Biochemist: What are we starting from, and how does it sit?

The target, a GYD domain-containing protein: MVRYLVLLKFTDQGIRNVADSIDRATAFRKAARDKGAEVEAHFWTLGAYDGVFILRAPDEATAAGLVLGLGHTASVSTNMLRAFDEAEFEEVLGHAT

The starting design, a 63-residue minibinder: SEALVMATINAVAQALQEKGSLTREEVIAAVKTELGEEGKLPSVKKYADEILKVFDEFVEENQ

Structural biologist: The binder mainly uses helices 1 and 3. Its I9, I51, F55 and F58 cover the target helix running through A61, A64, L68 and G69, while its E57 and E61 form salt bridges with target K35. All structures and outcomes here are computed, and none has been checked by experiment. Each design is compared with its parent, the best so far.

Biochemist: What comes of I to V at position 51 and F to Y at 55, in helix 3?

Structural biologist: The design is a better predicted binder and becomes the parent. Valine keeps isoleucine's contacts with target A61 and A64. Tyrosine retains the ring's packing on target L68, G69 and H72, adds G65, and hydrogen-bonds to H72. That bond may help, though neither edit is tested alone.

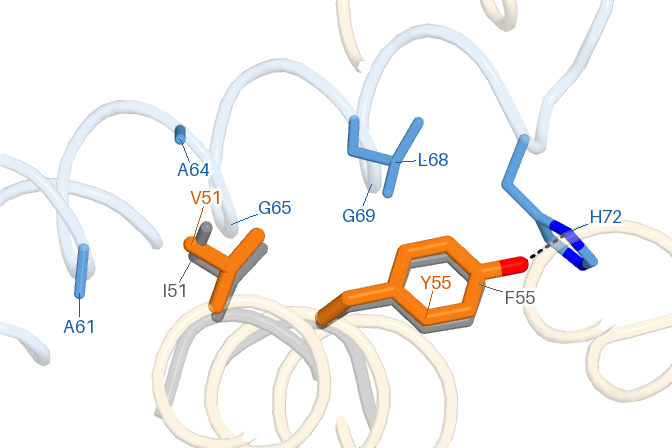
F to Y at 55 and I to V at 51 near target A61, A64, L68 and H72, with old side chains gray, new ones orange and target residues blue. Each close-up shows one of several predicted models, with close polar atoms joined by dashes; only those that persist from model to model count as bonds in the text.

Biochemist: And A to E at position 3 with Y to F at 47?

Structural biologist: The modelled interface improves, so both carry forward. Position 3 has no steady target contact either way, and phenylalanine lies on target E60 and A61 as tyrosine did. The contacts don't explain the gain.

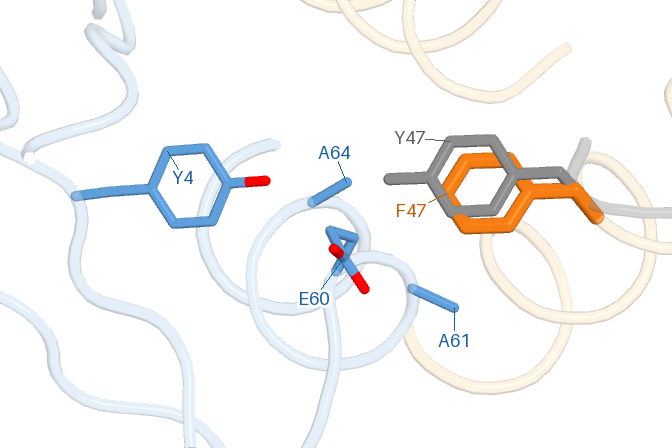
Y to F at 47, beside target E60 and A61.

Biochemist: What about M to Q at position 6, in helix 1?

Structural biologist: This is expected to be a stronger binder, and it is kept. Methionine's packing against target Y4, A64 and M80 gives way to a hydrogen bond with the M80 backbone, while binder A13 and L16 settle onto target L68. A polar amide seems to suit this spot beside a strand.

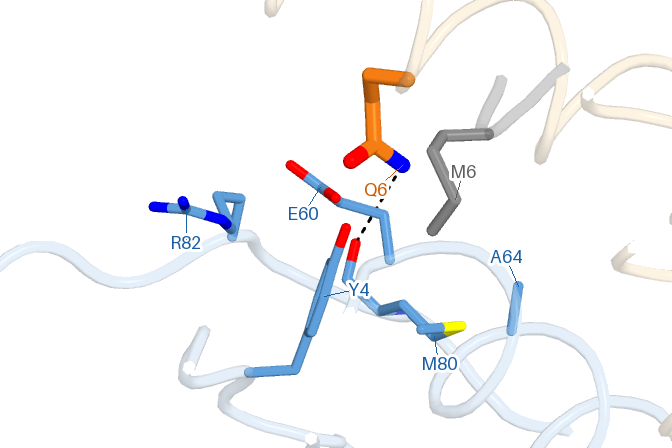
M to Q at 6, with target Y4, A64 and M80.

Biochemist: How do A to G at position 13 and F to Q at 47 fare?

Structural biologist: The interface deteriorates sharply in the model. Glycine hardly reaches target L68, where alanine rested, and glutamine only grazes target E60 and A61. Both remove nonpolar surface, and glycine may also loosen helix 1.

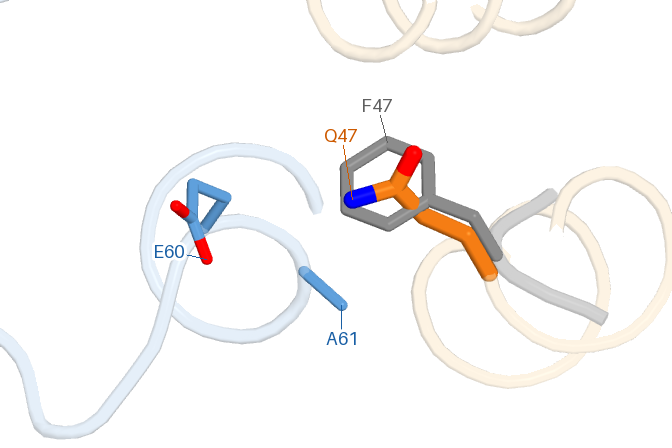
F to Q at 47, near target E60 and A61.

Biochemist: Take V to E at position 51 and E to Q at 61.

Structural biologist: That gives a far poorer predicted binder, with no reliable placement on the target. In the parent, V51 sits against target A61 and A64, probably a costly place to bury a charge. Glutamine also cannot make E61's salt bridge to target K35, so either edit could matter.

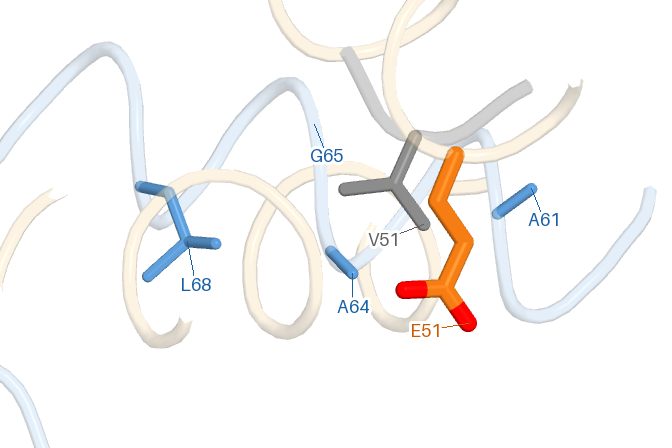
V to E at 51, laid onto the parent's pose near target A61 and A64.

Biochemist: What about E to F at position 2, N to W at 62 and Q to F at 63?

Structural biologist: Expect a much weaker binder. The pose shifts. Binder W62 and F63, replacing residues with little contact, reach target A27 and H72 respectively, but the salt bridges from binder E2 to target R82 and from binder E61 to target K35 vanish. The added aromatic contacts apparently don't compensate.

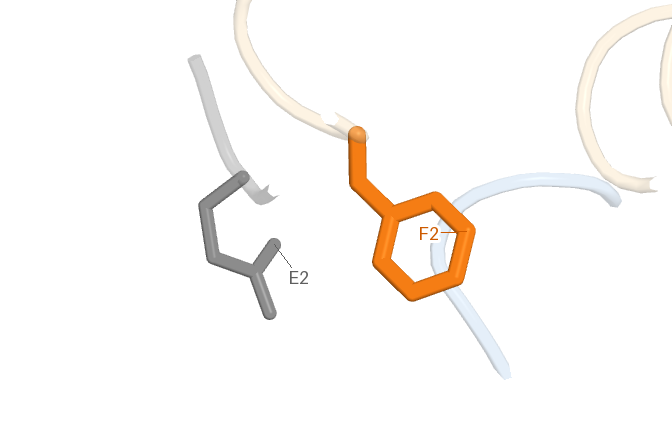
E to F at 2, with the parent laid onto the new pose and no target residue close enough to draw.

Biochemist: And V to Y at position 5, L to I at 16 and E to W at 61?

Structural biologist: The modelled interface is much worse. Position 5 loses target E60, and position 16 loses target L68. Tryptophan lies against target K30 and A31 but gives up the K35 salt bridge. These losses can't be weighed separately.

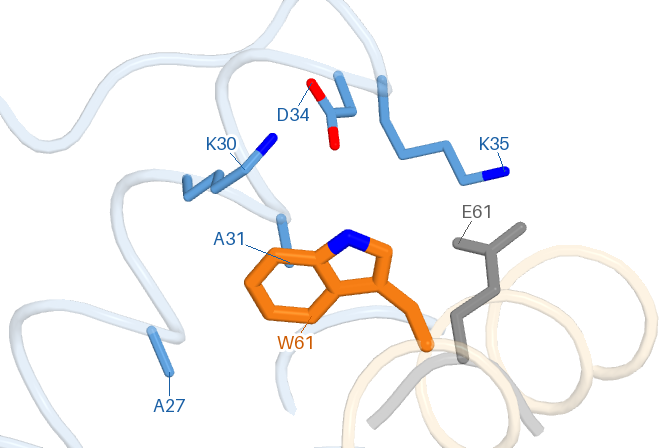
E to W at 61, with target K30, A31 and K35.

Biochemist: What happens with E to K at position 57 and N to T at 62?

Structural biologist: Predicted binding is far weaker. Glutamate's salt bridge to target K35 becomes two lysines side by side, so repulsion is a likely cause. Position 62 loses only its faint touch on target A27 and A31.

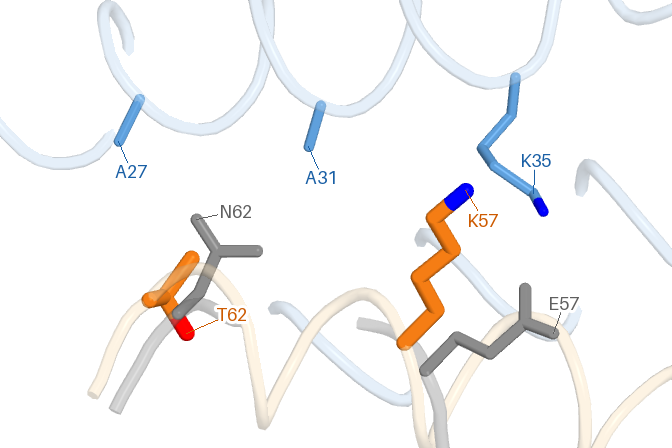
E to K at 57 and N to T at 62, near target A27, A31 and K35.

Biochemist: And E to K at position 34, in helix 2?

Structural biologist: It is a much poorer predicted binder. Neither side chain has a steady target contact. Elsewhere, binder A13 leaves target L68 and binder E61 nears the like-charged target D34, but why this edit causes that is unclear.

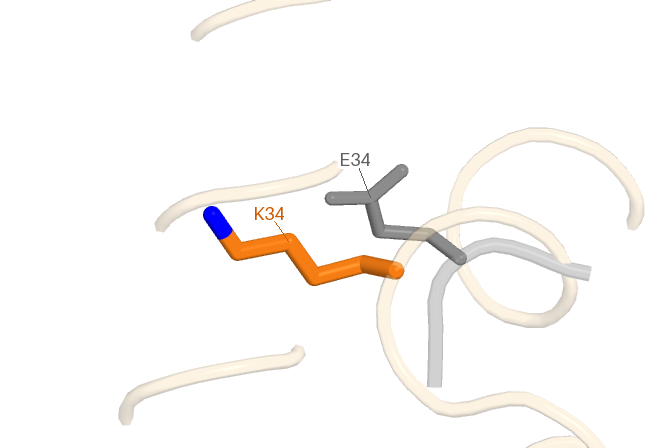
E to K at 34, with no target residue close enough to draw.

Biochemist: How about L to I at position 41, in a loop?

Structural biologist: The modelled interface deteriorates. Neither residue engages the target, yet binder A13 loses target L68 and binder E61 loses its salt bridge. Perhaps the branched side chain alters how the helices sit.

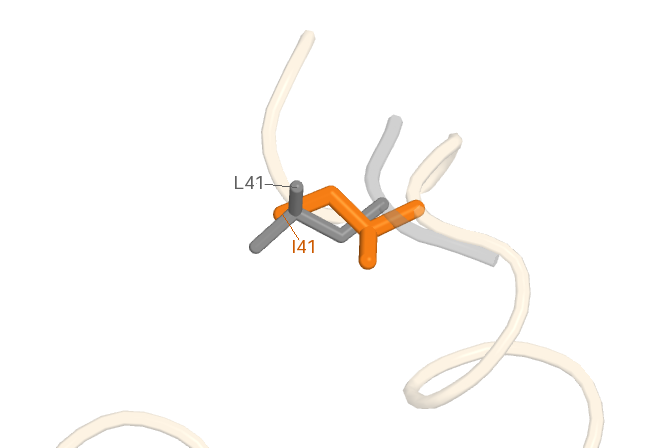
L to I at 41, with no target residue near enough to show.

Biochemist: What of V to T at position 5, A to E at 29 and V to T at 54?

Structural biologist: This should be a far weaker binder, by a prediction that finds no dependable pose. The parent's V5 touches target E60, its V54 lies on target T62 and G65, and its A29 has no steady contact. Threonine keeps valine's shape but adds a hydroxyl, which may be unwelcome against the target helix.

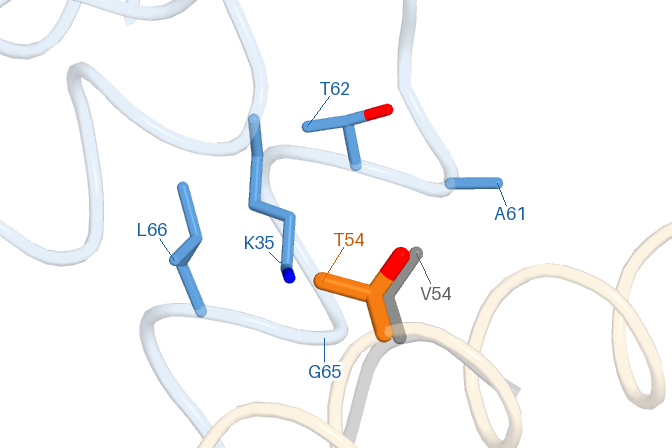
V to T at 54, near target T62 and G65.

Biochemist: Then E to P at position 2, V to A at 5 and V to I at 51?

Structural biologist: Predicted binding is about unchanged, and the parent stays. Proline gives up the salt bridge to target R82, alanine loses target E60, and isoleucine covers the same two target alanines as valine. Those helix 1 contacts look dispensable, unless isoleucine offsets their loss.

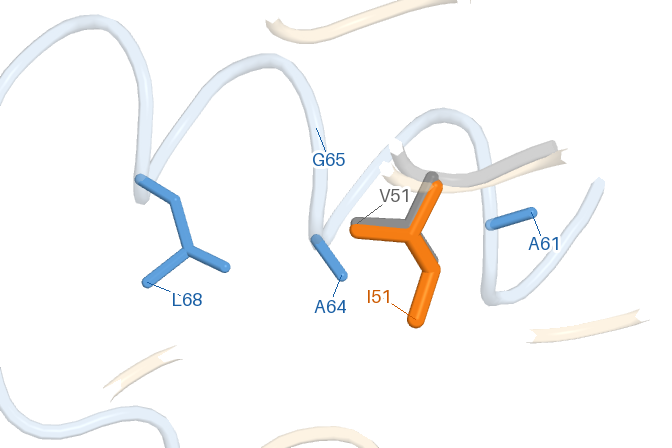
V to I at 51, beside target A61 and A64.

Biochemist: What about V to Y at position 54, Y to N at 55 and F to L at 58?

Structural biologist: The predicted interface deteriorates severely, leaving the binder's position uncertain. In the parent, Y55 bonds to target H72 and F58 spans target F28, A31, L66, G69 and L70. Removing both rings probably strips out central packing, and tyrosine may crowd position 54.

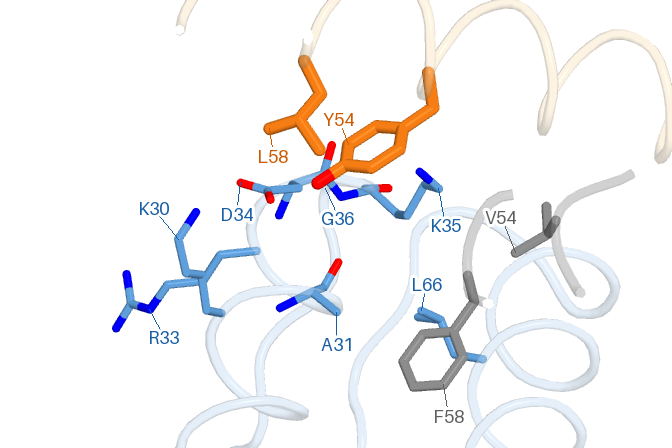
F to L at 58 and V to Y at 54, laid onto the parent's pose near target A31, K35 and L66.

Biochemist: And E to R at position 57?

Structural biologist: A far poorer predicted binder results, with no trustworthy pose. This single edit replaces the partner of target K35 with a positive charge, good evidence that the model favors an acid here.

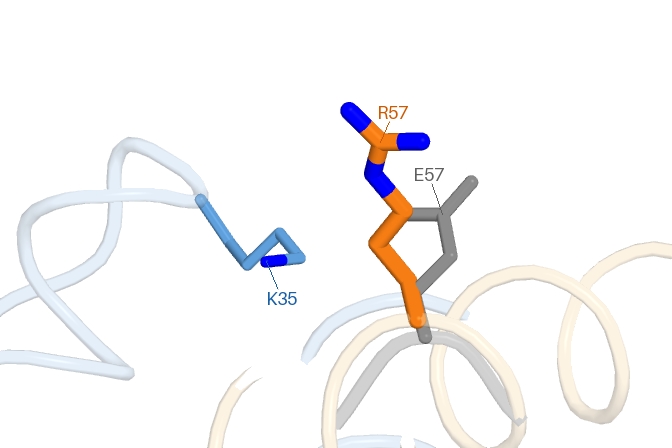
E to R at 57, with target K35.

Biochemist: How do V to Y at position 5, I to P at 9 and E to Q at 57 turn out?

Structural biologist: The design is expected to bind much more weakly, and it docks unreliably. The parent's V5 and I9 touch target E60 and A64. Proline probably disrupts helix 1, while glutamine lacks the charge to pair with target K35, so the cause can't be isolated.

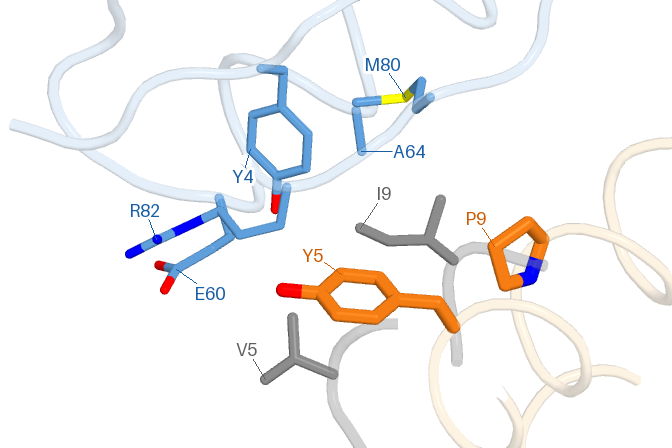
I to P at 9 and V to Y at 5, laid onto the parent's pose near target E60 and A64.

Biochemist: What about D to V at position 49, V to I at 51 and D to N at 56?

Structural biologist: Here the modelled interface improves, making this the parent. Isoleucine again covers target A61 and A64, and binder E2 gains packing on target R82. Positions 49 and 56 have no steady contact before or after. Shedding two negative charges might help, but the contacts don't settle it.

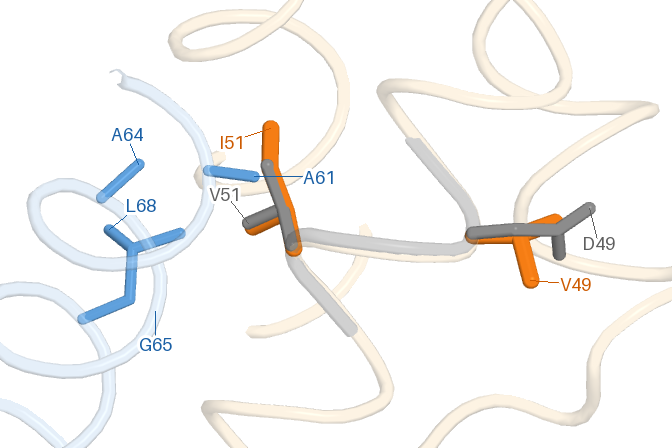
V to I at 51 and D to V at 49, with target A61 and A64.

Biochemist: And E to Q at position 2 with V to F at 54?

Structural biologist: It is a poorer predicted binder. Glutamine keeps target F84 but loses the R82 salt bridge. Phenylalanine adds target K35 and A61 to valine's T62 and G65, while binder E50 approaches the like-charged target D59. The ring may be too bulky, though the edits aren't separated.

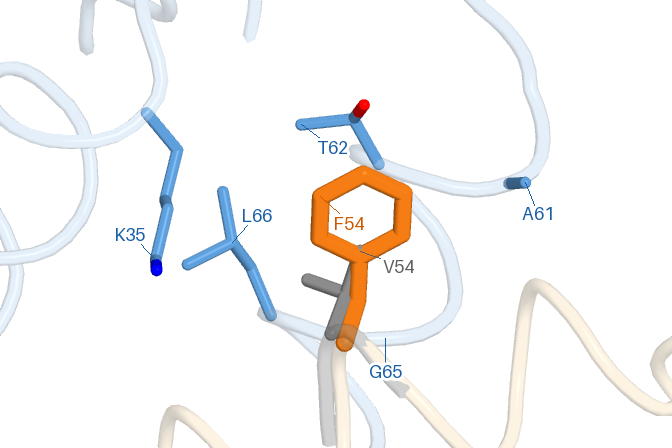
V to F at 54, among target K35, A61, T62 and G65.

Biochemist: Which design is best overall?

Structural biologist: The one carrying E3, Q6, F47, V49, Y55 and N56, with position 51 back at isoleucine. It is a far better predicted binder than the start, with a confidently modelled interface.

Its sequence: SEELVQATINAVAQALQEKGSLTREEVIAAVKTELGEEGKLPSVKKFAVEILKVYNEFVEENQ

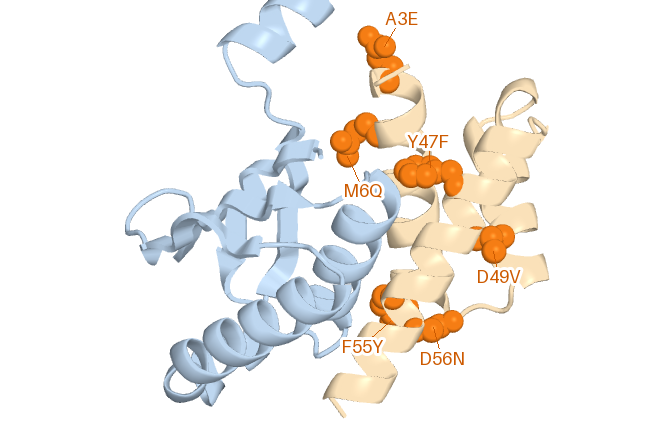
The final complex, target pale blue and binder pale orange, with side chains that differ from the start as orange spheres.

Biochemist: So what does this target want from a binder?

Structural biologist: The predictions favor nonpolar cover for its alanine- and glycine-rich helix: binder I9, F47, valine or isoleucine at 51, and a compact V54, with A13 and L16 on target L68. They favor aromatics at binder 55 and 58, with tyrosine bonding to target H72, and acids at binder 57 and 61 facing target K35. Glutamine beats methionine at binder 6, although its hydrogen bond isn't among the final design's steady contacts.

Above all, they disfavor a positive charge at binder 57. Combined edits also argue against polar residues at binder 51 or 54, large rings at 54, and glycine or proline within helix 1. Even binder positions 34 and 41, which make no steady target contact, fare better in the model as glutamate and leucine than as lysine and isoleucine.